Tuning an antibody against a tail fiber assembly protein

The target is a tail fiber assembly protein from Escherichia coli, or possibly one domain of it. The site is mostly helical, spanning Ser36 to Arg52 and Met90 to Ser95 and mixing charged, polar and greasy side chains.

Target sequence: MSDEVMAVYSQYPPKEKMLGTDKNGYPVWVDIPALSAKQLVAQAGQMQRELRTEAESEICWRQDAVDSGIASAEEINALAEWKKYRVLLMRVDISKAPDIEWPVKYE

Starting antibody variable domains: VH: EVQLVESGGGLVQPGGSLRLSCAASGYTFSRDAINWVRQAPGKGLEWMGWISFDTGNTIYADSVKGRFTFSLDTSKSTAYLQMNSLRAEDTAVYYCARSKEYGPPDYWGQGTLVTVSS VL: DIQMTQSPSSLSASVGDRVTITCKASQNVDNDLAWYQQKPGKAPKALIYSASNLQSGVPYRFSGSGSGTDFTLTISSLQPEDFATYYCQQDYDYPFTFGQGTKVEIK

A model of the two together, with the target as the first chain:
Amino acid sequence: MSDEVMAVYSQYPPKEKMLGTDKNGYPVWVDIPALSAKQLVAQAGQMQRELRTEAESEICWRQDAVDSGIASAEEINALAEWKKYRVLLMRVDISKAPDIEWPVKYE
Amino acid sequence: EVQLVESGGGLVQPGGSLRLSCAASGYTFSRDAINWVRQAPGKGLEWMGWISFDTGNTIYADSVKGRFTFSLDTSKSTAYLQMNSLRAEDTAVYYCARSKEYGPPDYWGQGTLVTVSS
Amino acid sequence: DIQMTQSPSSLSASVGDRVTITCKASQNVDNDLAWYQQKPGKAPKALIYSASNLQSGVPYRFSGSGSGTDFTLTISSLQPEDFATYYCQQDYDYPFTFGQGTKVEIK
Repeated sequence: MSDEVMAVYSQYPPKEKMLGTDKNGYPVWVDIPALSAKQLVAQAGQMQRELRTEAESEICWRQDAVDSGIASAEEINALAEWKKYRVLLMRVDISKAPDIEWPVKYE
Repeated sequence: EVQLVESGGGLVQPGGSLRLSCAASGYTFSRDAINWVRQAPGKGLEWMGWISFDTGNTIYADSVKGRFTFSLDTSKSTAYLQMNSLRAEDTAVYYCARSKEYGPPDYWGQGTLVTVSS
Repeated sequence: DIQMTQSPSSLSASVGDRVTITCKASQNVDNDLAWYQQKPGKAPKALIYSASNLQSGVPYRFSGSGSGTDFTLTISSLQPEDFATYYCQQDYDYPFTFGQGTKVEIK
């Protein structure tokens, strides 16, 4: 596969397309299959679960640093922001999928 | 073995409130939901919505949205249905039913009767 | 809302008969279709999910077929314990609506 082909198909997909393969095995943009309401809600629930798991991981080690008395000022601030993010994340209404406004992660 | 037991049904006046419980046993809360389904006397089944055990996410049917609230107490393995502003047409047997993540109900409780009458 | 229409509304049959119940959706539901059995005074019992998958513990005389809008529940050889009301339910789009039911009575 040429570098030029890889560069095109490594970019964001065109509107309403996803990466597929043609009959010769080369990448091509294909239409995204329509999803049922159940599938859209399930995707949102999976996203929420993944984001929650990430936030809990970021909270856990920073809480350990605070509890051990070795947390930096940056770690204390980040802990507070990740906790806020986790609360906002749990308030997301997945029944609105795919039109969901996800909270902004702490950097 | 999965078991679901509803309780809290009874007679209530129009405009009143009632809370139903759905106690689960033999069951892990990972990636499952509790569905609420009701059946008016002599009538068919009406899906009311579900609540996810691990995330607390809810979906409500329009017929109950705003008046009914699903909740969980995971420490007690229990789901709740809070019913407010009850009407005569809410008279039914209320079932809770487990489903795998976002799937259809597969295990049902025995039901509890709610009668809304003057 | 997706309307689910069952046919017939009721039927009379003898032990040993082959019984066929149909369920028609007002729009495509792929294979997101379940079947339930309900005996008088009892809770529904799940029989079939995803149109054709038999629930654990359900006798093999029960089978489901169809996709899209037209679905069928078949009891290959009716038994005395099969006299009940049968419901279909779609789980493709919210709300997850049921059919009106089909009562199977002894002839």

Every structure and outcome here is computed, and none is measured in an assay. Residues are numbered sequentially along each chain, without a standard antibody scheme. Each round mutates the running best, initially the starting design.

Q: True or false: tyrosine in place of light-chain Phe96 is predicted to cost some binding.

A: False; predicted binding improves, and Tyr96 is carried forward. Both rings lie against target Lys38, so the reason is unclear. Nearby contacts shift: heavy-chain Tyr102 gains a backbone hydrogen bond with that lysine, while light-chain Asp32 loses its salt bridge to it.

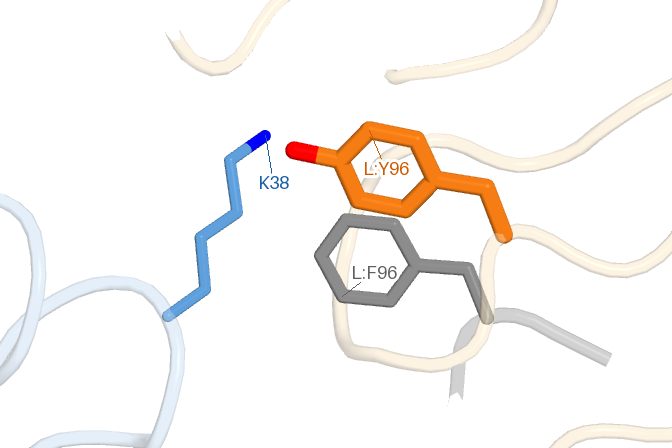
Tyrosine replaces light-chain Phe96 beside target Lys38, with the old side chain gray, the new orange and the target blue. In every panel, a dashed line is a polar contact in that particular model; only those that persist from model to model count as bonds in the text.

Q: I need a binder at least as good as the running best. Does valine in place of heavy-chain Tyr102 clear that bar?

A: No, it is predicted to fall short. Tyrosine rests against target Ala42 and makes that backbone hydrogen bond with Lys38. Valine only grazes them, probably because it is too short to fill the space.

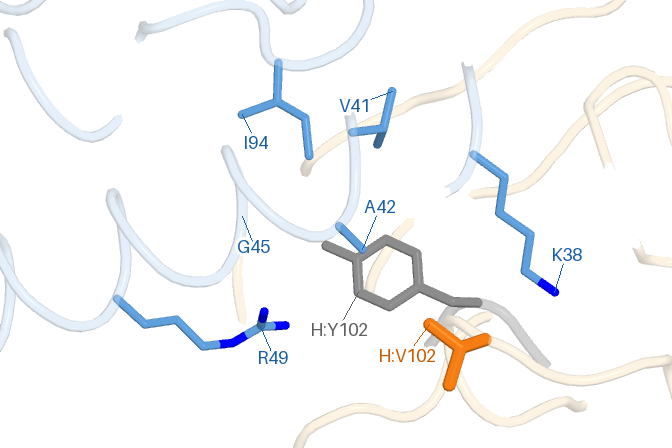
Valine replaces heavy-chain Tyr102 near target Lys38, Val41 and Ala42.

Q: What's threonine in place of light-chain Tyr94 likely to do to binding?

A: Likely diminish it sharply; no convincing complex is predicted. The tyrosine covers target Lys38 and Val41, a broad contact that little threonine presumably cannot supply.

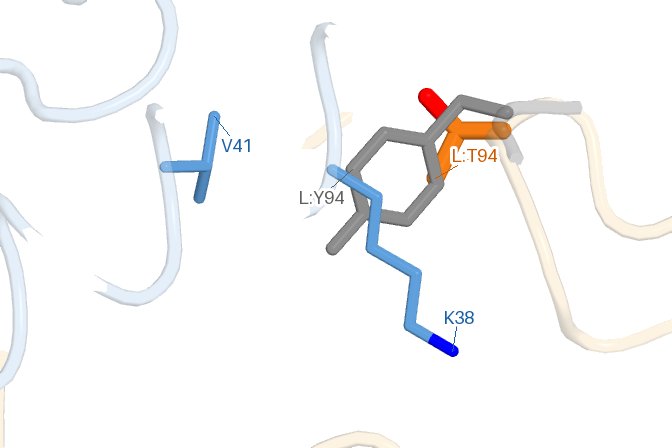
Threonine replaces light-chain Tyr94, overlaid on the earlier pose near target Lys38 and Val41.

Q: True or false: leucine in place of light-chain Asp93 is expected to weaken binding.

A: True, and the predicted loss is large, leaving the antibody's placement uncertain. Aspartate hydrogen-bonds to the backbone of target Lys38, which leucine's hydrocarbon side chain cannot do.

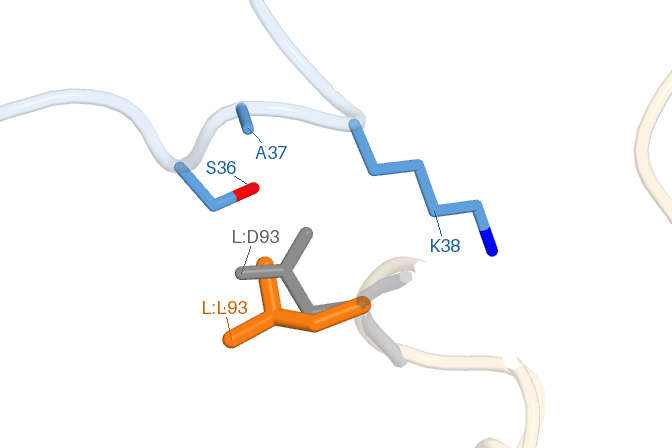
Leucine replaces light-chain Asp93, overlaid on the earlier pose near target Ser36, Ala37 and Lys38.

Q: Take tyrosine in place of heavy-chain Arg31, lysine in place of heavy-chain Asn57, phenylalanine in place of heavy-chain Tyr102 and isoleucine in place of light-chain Tyr94. Does this variant measure up to the running best?

A: No, it is predicted to fall far short, with no reliable binding arrangement. The original residues reach across the site, touching target Lys38, Val41, Ala42, Gln48, Arg49 and Ile94. No single mutation can be blamed.

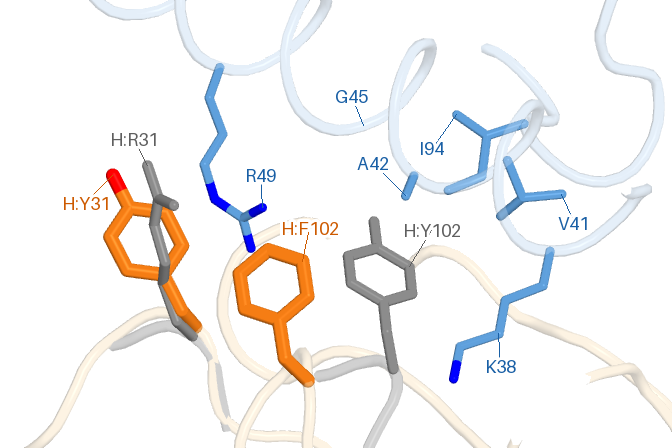
Phenylalanine replaces heavy-chain Tyr102 and tyrosine replaces heavy-chain Arg31, overlaid on the earlier pose near target Lys38, Ala42 and Arg49.

Q: What's glutamate in place of light-chain Asp91 likely to do?

A: Likely weaken binding greatly, and the modelled complex becomes doubtful. Asp91 holds target Lys38 through a salt bridge and a backbone hydrogen bond. Glutamate keeps the charge but is a carbon longer, suggesting that reach matters here.

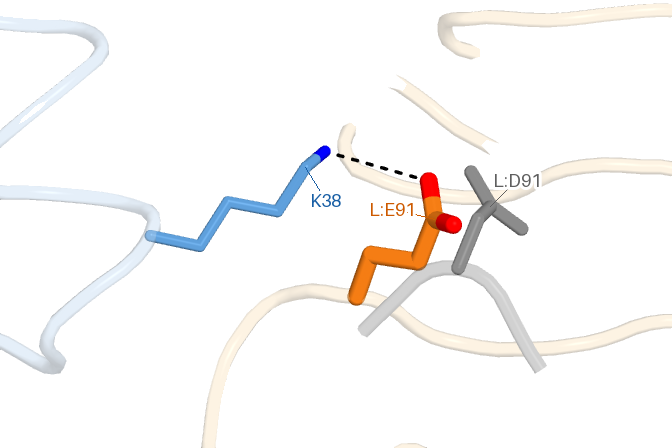
Glutamate replaces light-chain Asp91 beside target Lys38.

Q: True or false: leucine in place of heavy-chain Asn57 would lower predicted binding.

A: True, by a wide margin, with no dependable fit emerging. Asparagine hydrogen-bonds to target Gln48 while touching Ile94. Leucine is similar in size but lacks the amide, so the missing hydrogen bond is a plausible cause.

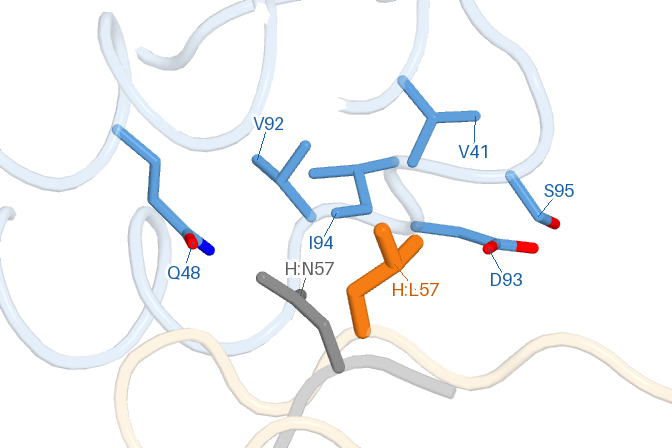
Leucine replaces heavy-chain Asn57, overlaid on the earlier pose near target Gln48 and Ile94.

Q: Does tryptophan in place of heavy-chain Glu101 at least equal the running best?

A: No, predicted binding is far poorer, and the docking is uncertain. Glutamate forms a salt bridge with target Arg49. Tryptophan removes the charge and adds bulk, and either could hurt.

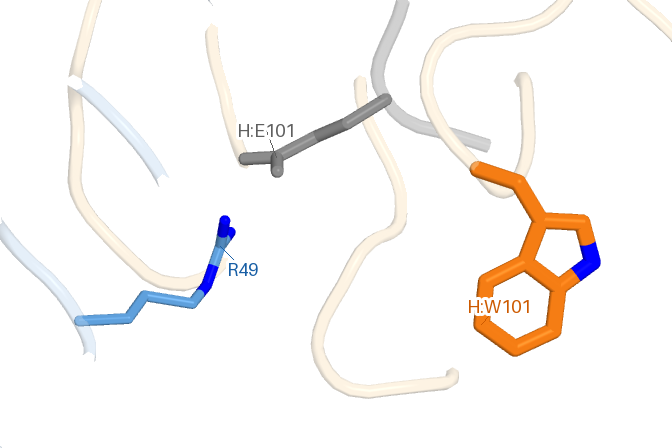
Tryptophan replaces heavy-chain Glu101, overlaid on the earlier pose near target Arg49.

Q: What's serine in place of heavy-chain Glu101 likely to do?

A: Likely cut binding severely, again without a credible modelled complex. Since small and large neutral residues both fare badly, the lost salt bridge to target Arg49 is the simplest explanation.

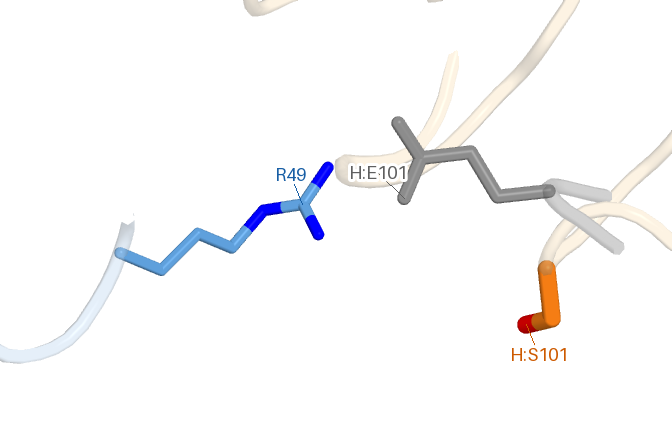
Serine replaces heavy-chain Glu101, overlaid on the earlier pose near target Arg49.

Q: True or false: tyrosine in place of heavy-chain Ile59 is predicted to give up some binding.

A: False; it gains predicted binding and joins the running best. Both residues touch target Val41 and Ser95, but the broader ring may cover them better. Heavy-chain Trp50 also regains contact with Val41, and light-chain Asp93 adds contact with target Ser36 and a hydrogen bond to the Ala37 backbone.

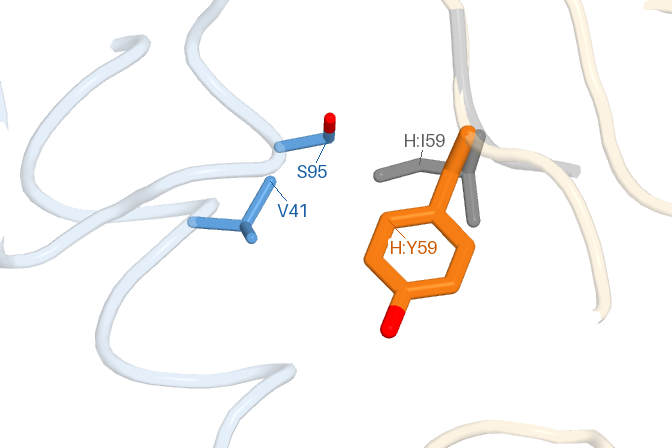
Tyrosine replaces heavy-chain Ile59 beside target Val41 and Ser95.

Q: Does glutamate in place of light-chain Asp93 keep pace with the running best?

A: No, it trails far behind in the prediction, with no trustworthy placement. Aspartate hydrogen-bonds to the backbone of target Ala37 and Lys38, where the start of a helix typically offers free NH groups. The longer acid may overshoot them.

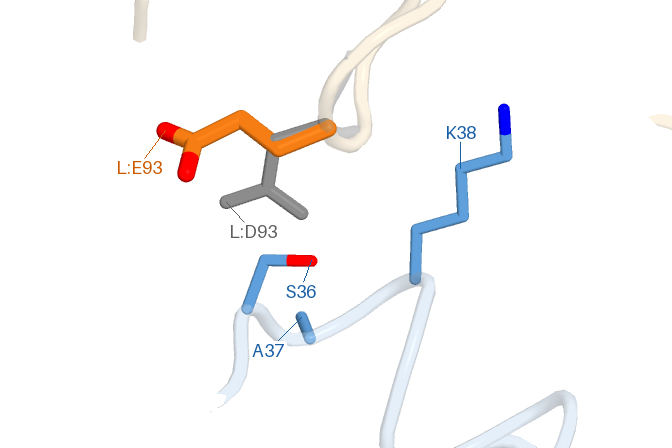
Glutamate replaces light-chain Asp93, overlaid on the earlier pose near target Ser36, Ala37 and Lys38.

Q: What's arginine in place of light-chain Tyr96 likely to do?

A: Likely reduce binding drastically, leaving the predicted complex unresolved. A neutral ring can lie along target Lys38, whereas arginine probably repels its positive charge.

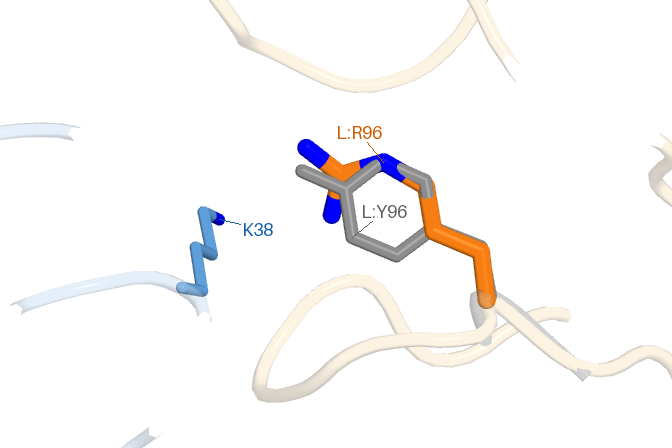
Arginine replaces light-chain Tyr96, overlaid on the earlier pose near target Lys38.

Q: True or false: predicted binding drops with tyrosine in place of heavy-chain Arg31, isoleucine in place of heavy-chain Tyr59, glutamate in place of heavy-chain Asp106 and phenylalanine in place of light-chain Tyr96.

A: False; predicted binding is about level, and the running best stands. Tyr31 keeps the contact with target Arg49 without arginine's like charge. Ile59 and Phe96 keep their predecessors' partners, and neither acid at 106 consistently reaches the target. Gains and losses may be cancelling.

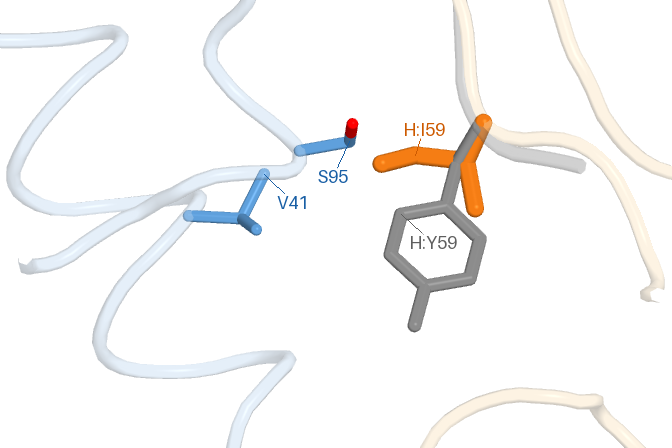
Isoleucine replaces heavy-chain Tyr59 beside target Val41 and Ser95.

Q: Take alanine in place of heavy-chain Asn57, isoleucine in place of heavy-chain Tyr59, asparagine in place of light-chain Asp93 and phenylalanine in place of light-chain Tyr96. Does this clear the bar?

A: No, it is predicted to miss badly, with no settled way of binding. Ile59 and Phe96 appear in the previous round's tie, so suspicion falls on Ala57, which cannot hydrogen-bond to target Gln48, and Asn93, which lacks aspartate's charge. Their effects cannot be separated.

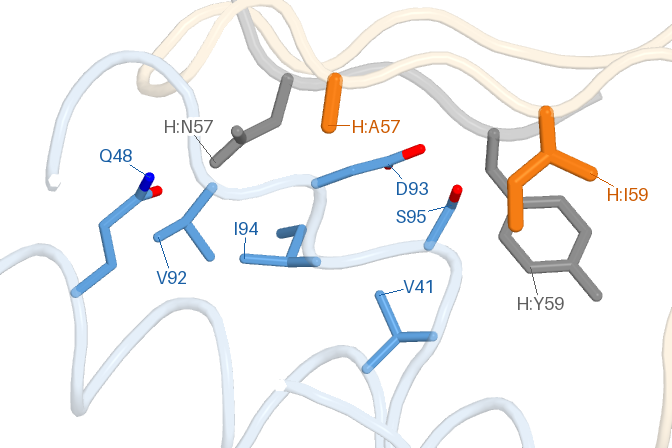
Alanine replaces heavy-chain Asn57 and isoleucine replaces heavy-chain Tyr59 near target Val41, Gln48, Ile94 and Ser95.

Q: What's likely with isoleucine in place of heavy-chain Ser30, tyrosine in place of heavy-chain Arg31, glutamate in place of heavy-chain Asp106 and phenylalanine in place of light-chain Tyr96?

A: Likely enhanced binding, and all four are carried forward. Ser30 makes no lasting contact, whereas Ile30 has a backbone hydrogen bond with target Arg49. Tyr31 lies against that arginine without repelling it, Phe96 still meets target Lys38, and Glu106 remains peripheral. This variant differs from the earlier tie only in having Ile30 and Tyr59, so either or both may supply the edge.

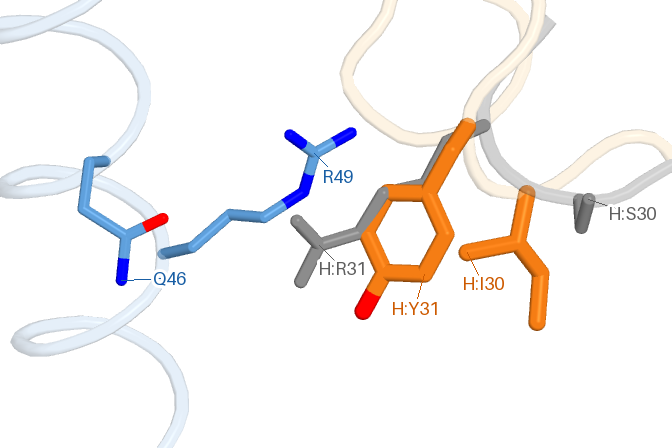
Tyrosine replaces heavy-chain Arg31 and isoleucine replaces heavy-chain Ser30 near target Gln46 and Arg49.

Q: True or false: alanine in place of light-chain Asp93 is expected to cost binding.

A: True, predicted binding falls, and the mutation is dropped. Alanine loses the contact with target Ser36 and the hydrogen bonds to the Ala37 and Lys38 backbone. The setback is milder than with leucine or glutamate in earlier designs, perhaps because alanine avoids crowding.

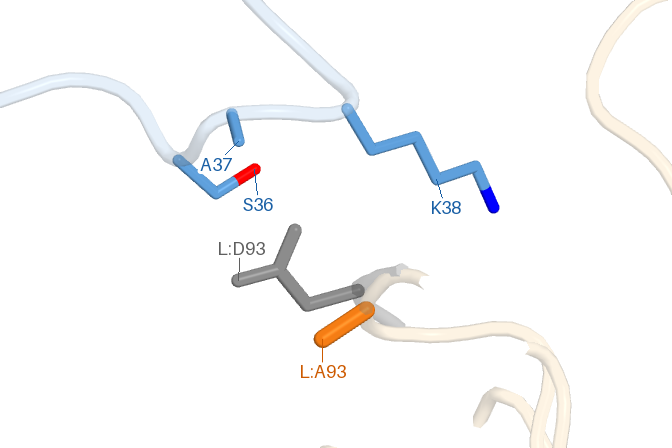
Alanine replaces light-chain Asp93 near target Ser36, Ala37 and Lys38.

The overall best comes from round fifteen, with a confidently modelled interface and far better predicted binding than the start. It carries heavy-chain Ile30, Tyr31, Tyr59 and Glu106, and its light chain is back to the original.

Final design: VH: EVQLVESGGGLVQPGGSLRLSCAASGYTFIYDAINWVRQAPGKGLEWMGWISFDTGNTYYADSVKGRFTFSLDTSKSTAYLQMNSLRAEDTAVYYCARSKEYGPPEYWGQGTLVTVSS VL: DIQMTQSPSSLSASVGDRVTITCKASQNVDNDLAWYQQKPGKAPKALIYSASNLQSGVPYRFSGSGSGTDFTLTISSLQPEDFATYYCQQDYDYPFTFGQGTKVEIK

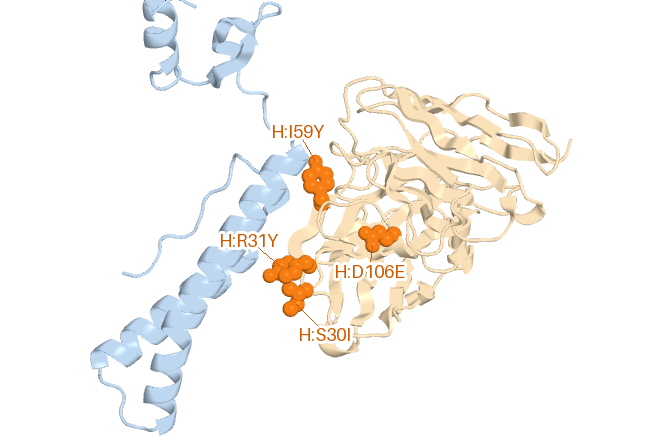
The whole final complex, with the target pale blue, the binder pale orange and side chains that differ from the start as orange spheres.

So what does this target want? Around its Lys38, the predictions favor short acids at light-chain 91 and 93, one for the lysine's charge and one for the neighboring backbone. They favor aromatic rings at light-chain 94 and 96 and heavy-chain 59 and 102, covering target Lys38, Val41 and Ala42; either phenylalanine or tyrosine serves at 96.

Target Gln48 is best met by heavy-chain Asn57, and target Arg49 by heavy-chain Glu101, with heavy-chain Asp54 bridging to both Arg49 and Arg52. Heavy-chain Ile30 and Tyr31 are favored only as part of a combination. The predictions argue against lengthening the light-chain aspartates, shrinking the tyrosines, trading hydrogen bonds or salt bridges for neutral hydrocarbon, and putting positive charge beside target Lys38.